Scientist: The site on this Mov34/MPN/PAD-1 family protein from bacteria mixes exposed aromatic rings with charged side chains. How can an antibody Fv cover the greasy parts without stranding polar groups away from water?

The target sequence is: MIRIPRDQYQAIIEHAQREAPREACGLLGGHGERIERVYPVTNRAELAVEFFAERGLIPPGRDYRPDAPGSIAVERFFMDPEEQFRVLREIERSGLEHLGSYHSHPATEAYPSRTDVELAAFWPNMLLLICSLADPARPVVRAFRVNEGQVSEESILVED

The starting antibody is: VH: QVQLVQSGAEVKKPGASVKVSCKASGYTFSKSIYNWVRQAPGQGLEWMGWIFPGRGLTNYAQKVQGRVTMTADTSTSTAYMDLRSLRSDDTAVYYCARQFVFPQFGLVTGMDVWGQGTTVTVSS VL: DIVMTQTPLSLSVTPGQPASISCKSSQSLLRSSGYNYLYWYLQKPGQPPQLLIYEVSNRFSGVPDRFSGSGSGTDFTLKISRVEAEDVGIYYCMQNADSPPTFGQGTKVEIK

Modelled complex:
């Protein structure tokens, strides 16, 4: 079970809504099973085009322009590395632990893709929250852990 | 806060081995790379290798390949460097240094936290 | 291995005057990420190295704004706009564009 304050839970949803149809992303700080603070990070997926292409993660015919329909940023995220570094240092300065990350799926369900599993498995026992806007009137947030390529779901308790 | 504390100075004879420890505190040990960097007396900095405890990965400098083993104990948040077949030119201060690892960019930052150093003297 | 060459190797500065250190790499440090993997460290007397500048020009937390880094590709510069007594030590550039990471020879900065 993952615990999160309601204002932080809503911040994830609002970030996802604000960035749609692009994926939103960010980092999670807290202690153990308790998220205490979310940290939005800029999605730079267009800067990682070569990274995704080299790994066969871009379907043929996809547009790489950041402002075009079907751009890689609407189906992928790539956190700005400088922002990640600054945020990780801020989490430490705040006396918090880096628990994991979140991102949004503007058009698909709140379940990790194969790419999400590969990237999330990079750090052991990474907490991964996904916000789906497949139904814009009813955002869905689900929490997962990825260990050795295996996905398990965690329940979320939103605290008031 | 965030710190790395290394084991004390060592005096060794040629042909012996030395194992230096580097204990981390104030953050999650397994999510970072631990570099080992040495500095001979009056000389510059020389990278020896790193260990990534979260993935069980190591990378060693070619100059010390075959003589060095880097390990980690996640239960005690401690990285180790074991240097074997010591020679007089291994006399140096040995530093451990933390570096953040990013899933998609690797090692984009510098070594932001350093241990105090461990002096290893190799003499007959 | 990428060779890092610093100039000068020694610098004696009157307090309050500027200092400039050059670092040149044997090959470009720019990678497809758009980043130049170039870093600056200061080793004060009797202390371990400390990170000053990462990715060419970004000051690390707590580093005074009198320190600035610049450059791209193979040519990089660290500037200290007004040298203070606490700035004495040996300055190292480092590349992490290719394995192994390599350091410059160091530039000793001292006060006249």
């Amino acid at each position: 079970m993952i615990r999160i304050p309601r204002d932080q839970y809503q911040a994830i949803i609002e970030h996802a809504q604000r960035e749609a149809p692009r994926e939103a992303c960010g980092l999670l700080g807290g202690h153990g099973e308790r998220i205490e603070r979310v940290y939005p990070v800029t999605n730079r997926a267009e800067l990682a085009v070569e990274f995704f292409a080299e790994r066969g993660l871009i379907p043929p015919g996809r547009d790489y322009r950041p402002d075009a329909p079907g751009s890689i940023a609407v189906e992928r995220f790539f956190m700005d590395p400088e922002e990640q570094f600054r945020v990780l240092r801020e989490i430490e300065r705040s006396g918090l632990e880096h628990l994991g990350s979140y991102h949004s799926h503007p058009a698909t369900e709140a379940y990790p893709s194969r790419t999400d599993v590969e990237l999330a498995a990079f750090w052991p026992n990474m907490l991964l929250l996904i916000c789906s806007l497949a139904d814009p009137a009813r955002p869905v947030v689900r929490a997962f852990r990825v260990n050795e390529g295996q996905v398990s779901e965690e329940s979320i308790l939103v605290e008031d | 806060q965030v710190q790395l504390v290394q084991s004390g100075a060592e005096v060794k004879k040629p042909g012996a081995s030395v194992k230096v420890s580097c204990k981390a505190s104030g953050y999650t040990f397994s999510k970072s790379i631990y570099n080992w960097v040495r500095q001979a007396p009056g000389q510059g900095l020389e990278w020896m290798g790193w260990i990534f405890p979260g993935r069980g990965l190591t990378n060693y400098a070619q100059k010390v390949q075959g003589r060095v083993t880097m390990t980690a104990d996640t239960s005690t948040s401690t990285a180790y460097m074991d240097l074997r077949s010591l020679r007089s030119d291994d006399t140096a201060v040995y530093y451990c240094a933390r570096q953040f690892v990013f899933p998609q960019f690797g090692l984009v930052t510098g070594m932001d936290v350093w241990g105090q150093g461990t002096t290893v003297t190799v003499s007959s | 291995d990428i060779v890092m060459t610093q100039t000068p190797l020694s610098l004696s500065v009157t307090p309050g005057q500027p200092a400039s250190i050059s670092c040149k790499s044997s090959q470009s440090l720019l990678r497809s990420s758009g980043y130049n993997y170039l870093y600056w460290y200061l080793q004060k007397p009797g202390q371990p190295p400390q990170l000053l500048i990462y990715e060419v020009s970004n000051r690390f937390s707590g580093v005074p704004d009198r320190f600035s880094g610049s450059g791209s590709g193979t040519d990089f510069t660290l500037k200290i706009s007004r040298v203070e007594a606490e700035d004495v030590g040996i300055y190292y550039c480092m590349q992490n564009a290719d394995s192994p990471p390599t350091f410059g020879q160091g530039t000793k900065v001292e006060i006249k």

Colleague: Every structure and binding outcome here is computed rather than measured. H: and L: mark the antibody's heavy and light chains, numbered sequentially, and target residues have no prefix.

Scientist: The starting design has no reliable pose, so the contacts of H:Phe100 in CDR-H3 are unknown. How does H:F100W compare?

Colleague: Its predicted affinity falls short of the start. The pose stays uncertain, so no contact explains why.

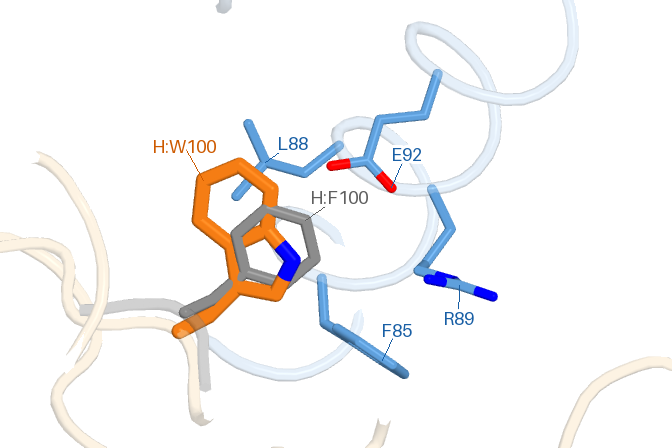
H:F100W beside Phe85, Leu88, Arg89 and Glu92, with the old side chain gray, the new one orange and target residues blue. The close-ups each come from a single predicted structure, whose polar contacts are dashed; the text goes by what most predictions agree on, which may be fewer bonds.

Scientist: H:Val108, in the same loop, also has no known partners. Is H:V108G worse?

Colleague: No, it is predicted to bind better and becomes the parent sequence, on which further changes are made. A pose emerges, though glycine makes no lasting target contact. It may let the loop bend more favorably.

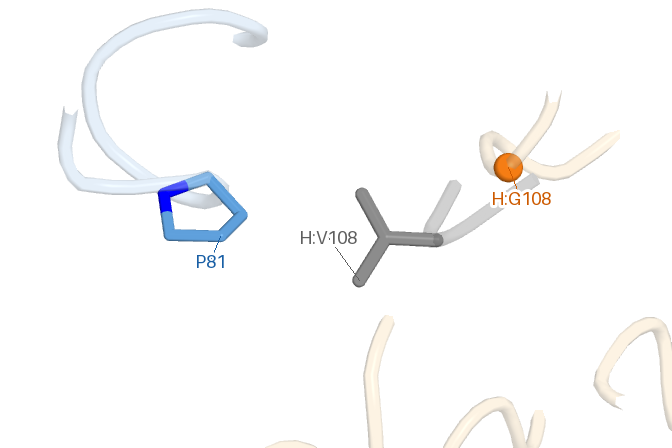
H:V108G near Pro81.

Scientist: H:Arg55 in CDR-H2 hydrogen-bonds to the backbone of Ala121 and Phe122, while H:Val101 in CDR-H3 rests against Phe122 and Trp123. Does H:R55Y with H:V101I outperform the parent sequence?

Colleague: It underperforms badly in the prediction, with no dependable pose. Losing arginine's bonds or crowding the aromatic rings could be responsible.

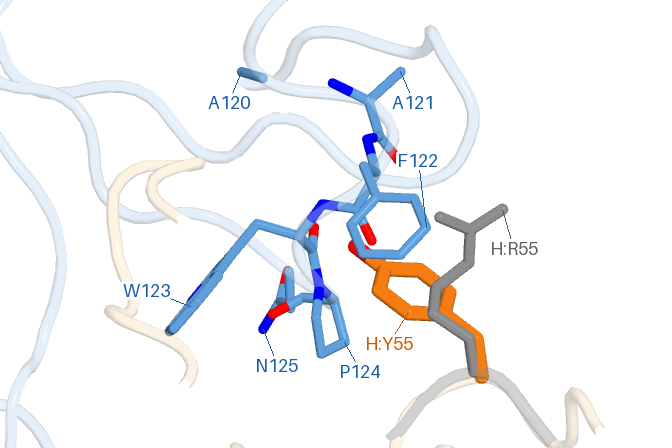
H:R55Y, laid onto the earlier design's pose, near Ala121, Phe122 and Pro124.

Scientist: H:Asp112 in CDR-H3 touches Phe85 and forms a salt bridge with Arg89, and L:Asn58 in CDR-L2 meets Glu82. Should I expect H:D112T with L:N58D to boost binding?

Colleague: No, expect a steep decline and an unresolved pose. This mutant removes a charge pair and puts an acid near Glu82, either of which could hurt.

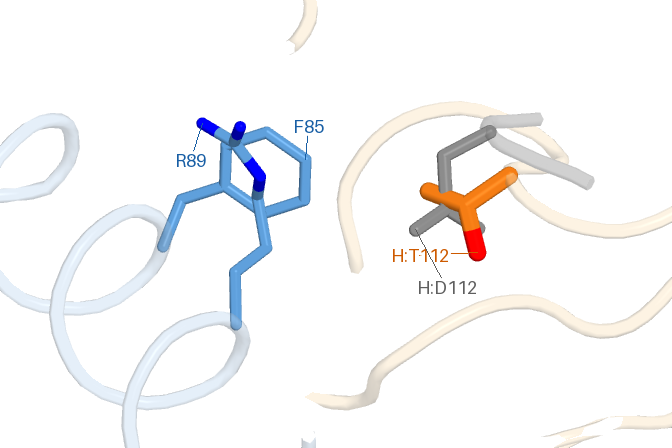
H:D112T beside Phe85 and Arg89.

Scientist: In CDR-H3, H:Phe102 lies against Pro81, Gln84, Phe85 and Leu88, while H:Pro103 only grazes residues including Met79, Gln84 and His98. What affinity change is expected from H:F102L with H:P103N?

Colleague: A predicted increase, so both join the parent sequence. Leucine keeps Pro81 and Gln84. Asparagine contacts Met79 and hydrogen-bonds to His98, with a backbone bond to Gln84. These gains may outweigh losses elsewhere, including the H:Asp112 salt bridge, but the two changes cannot be credited separately.

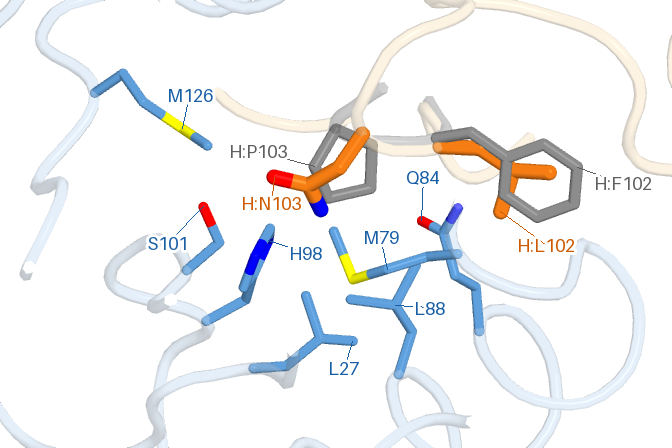
H:P103N and H:F102L among Met79, Gln84, Leu88 and His98.

Scientist: H:Gly54 in CDR-H2 brushes Pro124, and L:Phe60 in CDR-L2 leans on Phe85 and Arg89. Does H:G54S with L:F60Y bind better?

Colleague: No, modelled binding is far worse. Serine presses against Pro124 and tyrosine keeps the ring's partners, but H:Tyr27 in CDR-H1 leaves His31, Gly95 and Glu97 for Glu92. Added bulk at either position may shift the antibody.

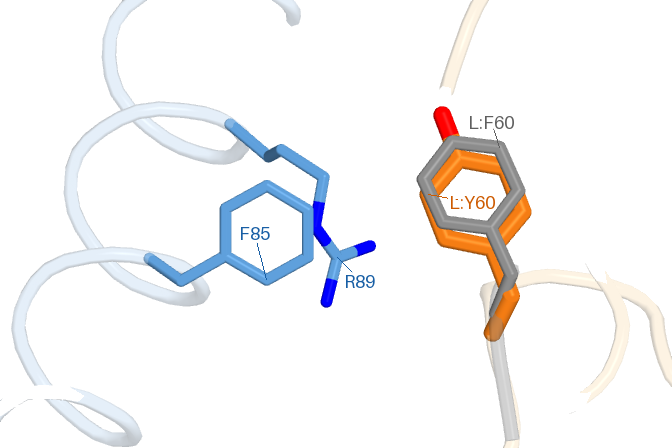
L:F60Y beside Phe85 and Arg89.

Scientist: H:Gly106 in CDR-H3 just reaches Phe122. How does H:G106F compare with the parent sequence?

Colleague: Its predicted binding falls far short. The ring finds Phe78 and Pro81, but H:Arg55 loses its bond to Phe122, and H:Tyr27 loses His31 and Gly95. Making room for it seems to disturb other contacts.

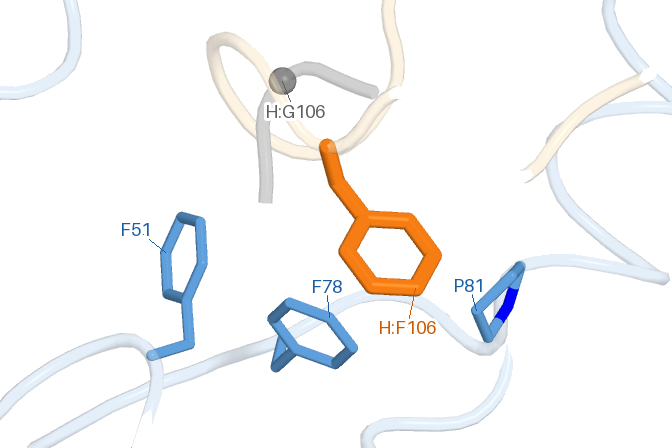
H:G106F near Phe51, Phe78 and Pro81, with the old binder laid onto the new pose.

Scientist: L:Tyr35 in CDR-L1 sits against Pro81 and Glu82. Is L:Y35R worse?

Colleague: Yes, much worse in the prediction. Arginine keeps Pro81 and pairs with Asp80, but approaches Arg44, whose repulsion may offset that salt bridge. H:Tyr27 again slips toward Glu92.

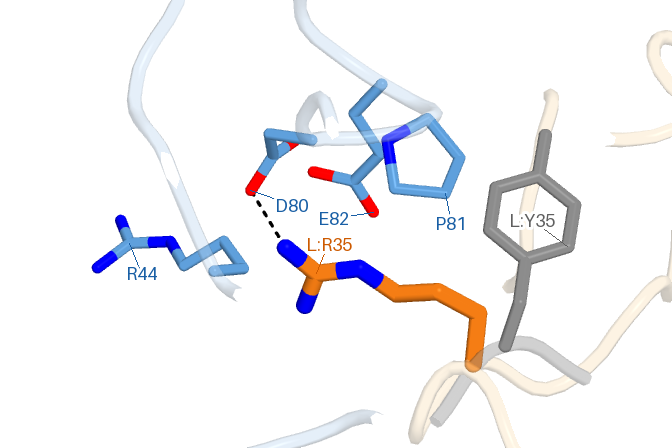
L:Y35R among Arg44, Asp80, Pro81 and Glu82.

Scientist: H:Gly54 skims Pro124, and H:Asn103 engages Met79, Gln84 and His98. Is it fair to say H:G54Q with H:N103A outperforms the parent sequence?

Colleague: No, it is predicted to underperform. Glutamine bonds to the Pro124 backbone. Alanine makes backbone bonds with Gln84 and Trp123 but gives up Met79 and His98. That loss may matter, although H:Tyr27 also shifts.

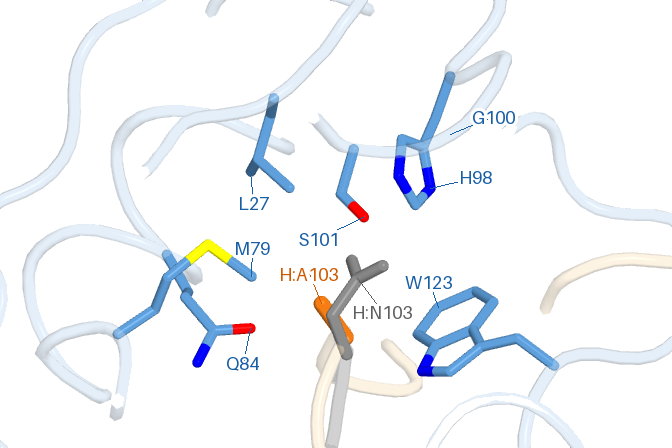
H:N103A among Met79, Gln84, His98 and Trp123.

Scientist: H:Lys31 in CDR-H1 pairs with Glu97, bonds to the His98 backbone and touches Trp123, while L:Phe60 meets Phe85 and Arg89. Should H:K31I with L:F60W boost binding?

Colleague: No, expect a large drop, with no trustworthy pose. Isoleucine cannot replace lysine's polar bonds, and tryptophan may be too big.

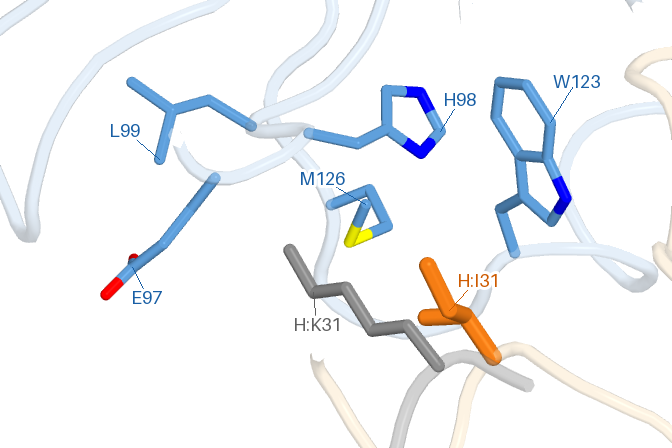
H:K31I near Glu97, His98 and Trp123.

Scientist: H:Thr28 in CDR-H1 touches and hydrogen-bonds to Glu92. What is expected from H:T28S together with L:F60L, again beside Phe85 and Arg89?

Colleague: An increase in computed affinity, and both are carried forward. Serine only grazes Glu97, while leucine retains Phe85 and Arg89. The H:Asp112 salt bridge returns, although H:Arg98 also nears the like-charged Arg89. Either smaller side chain may let this region settle.

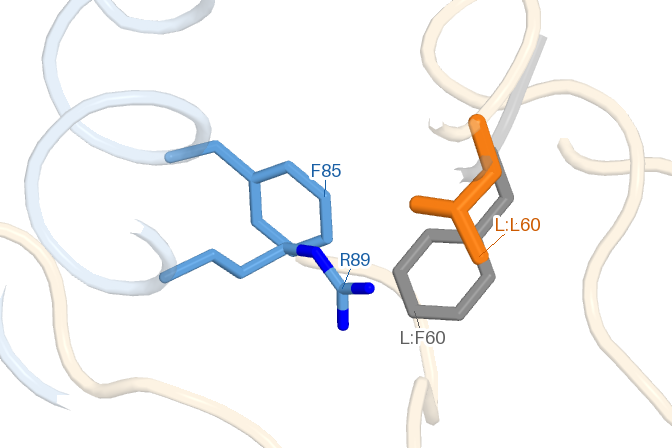
L:F60L beside Phe85 and Arg89.

Scientist: L:Tyr35 now hydrogen-bonds to Asp80 and touches Pro81. Does L:Y35R help this parent sequence?

Colleague: No, predicted binding goes down. Arginine again pairs with Asp80 close to Arg44, suggesting that a neutral hydrogen-bond donor better suits these mixed charges.

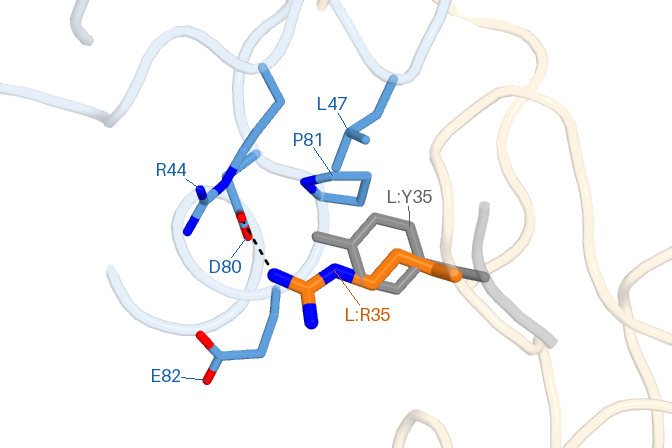
L:Y35R among Arg44, Leu47, Asp80 and Pro81.

Scientist: H:Gln104 in CDR-H3 rests on Phe77 and bonds to the backbone of Phe77 and Met79. How does H:Q104L compare?

Colleague: It falls short in modelled affinity. Leucine contacts Phe77 and Ala120, but its side chain cannot hydrogen-bond, probably leaving that backbone unsatisfied.

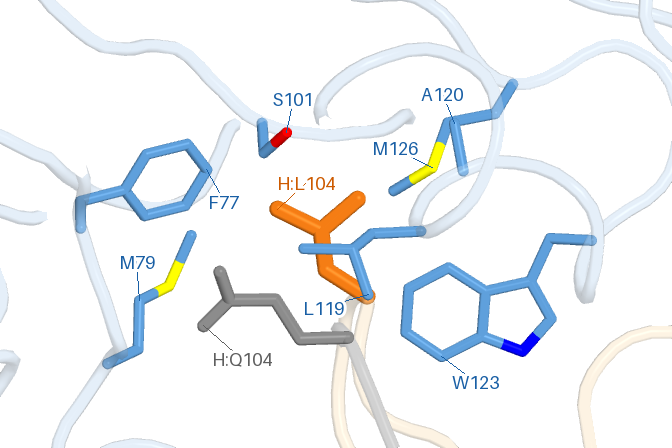
H:Q104L near Phe77, Met79 and Ala120.

Scientist: H:Arg55 still bonds to the backbone of Ala121 and Phe122. Is H:R55I worse?

Colleague: Yes, it is predicted to bind less well. Isoleucine touches Pro124 instead, and H:Val101 loses Phe122. Arginine's bonds likely hold this target loop against the antibody.

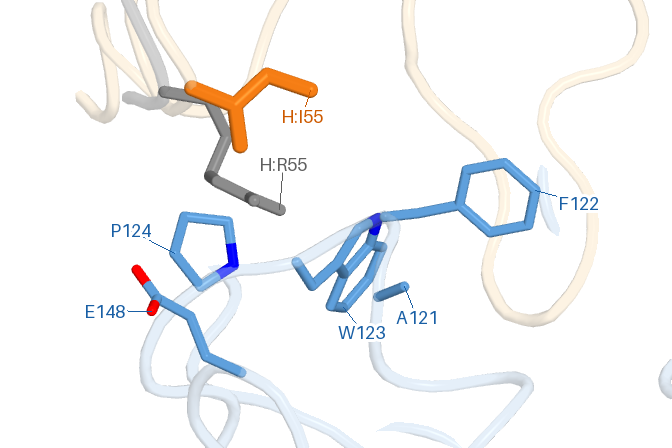
H:R55I near Ala121, Phe122 and Pro124.

Scientist: H:Leu102 contacts Pro81 and Gln84. Does the reversion H:L102F outperform the parent sequence?

Colleague: No, computed binding is far poorer and the pose becomes uncertain. Phenylalanine is accommodated in the earlier loop with H:Pro103, so the present interface may leave less room for it.

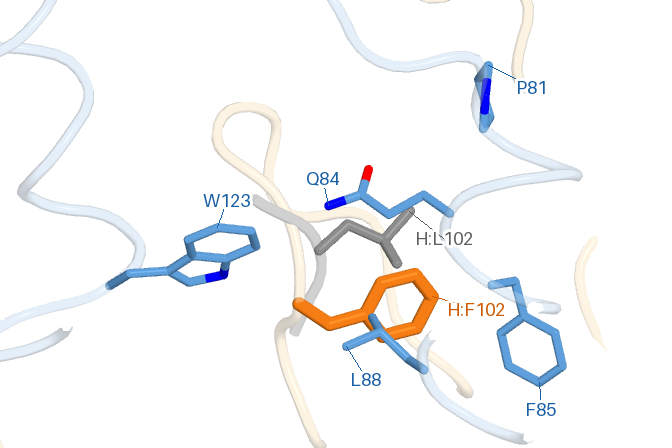
H:L102F among Pro81, Gln84, Phe85 and Leu88.

Scientist: H:Lys31 now bonds to the backbone of His98 and Leu99, and L:Tyr35 holds Asp80 and Pro81. Should I expect a boost from H:K31G with L:Y35R?

Colleague: No, expect a decline. Glycine has no stable contact, and arginine again lies near both Asp80 and Arg44. Since L:Y35R is unfavorable alone, the cost of removing lysine is unclear.

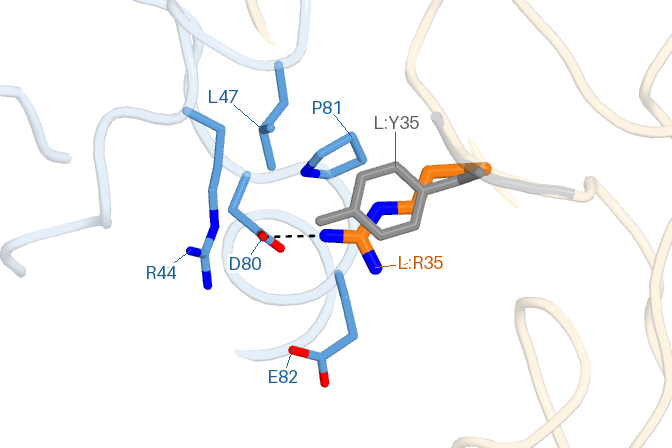
L:Y35R near Arg44, Asp80, Pro81 and Glu82.

Scientist: Which design is best overall?

Colleague: The one carrying H:T28S, H:F102L, H:P103N, H:V108G and L:F60L. It is predicted to bind far better than the start, with moderate confidence in its interface.

Its sequence is: VH: QVQLVQSGAEVKKPGASVKVSCKASGYSFSKSIYNWVRQAPGQGLEWMGWIFPGRGLTNYAQKVQGRVTMTADTSTSTAYMDLRSLRSDDTAVYYCARQFVLNQFGLGTGMDVWGQGTTVTVSS VL: DIVMTQTPLSLSVTPGQPASISCKSSQSLLRSSGYNYLYWYLQKPGQPPQLLIYEVSNRLSGVPDRFSGSGSGTDFTLKISRVEAEDVGIYYCMQNADSPPTFGQGTKVEIK

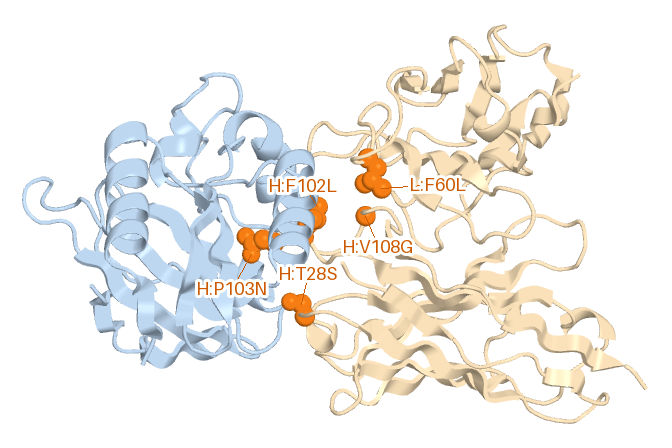
The final complex, with the target pale blue, the binder pale orange and side chains that differ from the start as orange spheres.

Scientist: What does this target want from a binder?

Colleague: The predictions favor hydrophobic cover along the helix from Pro81 to Glu92, supplied by H:Phe100, H:Leu102 and L:Leu60. Its charges are met by H:Asp112 at Arg89 and H:Arg98 at Glu92. H:Val101 covers Phe122 and Trp123, H:Phe105 covers Phe51 and Phe78, and H:Tyr27 lies against His31 and Gly95 to Glu97.

They also favor polar side chains where target backbone is exposed, most clearly H:Arg55 and H:Gln104, and less certainly H:Lys31. Asparagine appears to suit H:103 beside His98, neutral tyrosine suits L:35, and glycine suits H:106 and H:108.

They disfavor larger rings at H:100 and perhaps L:60, phenylalanine at H:102 or H:106, positive charge near Arg44, and trading hydrogen bonds to target backbone for greasy contact.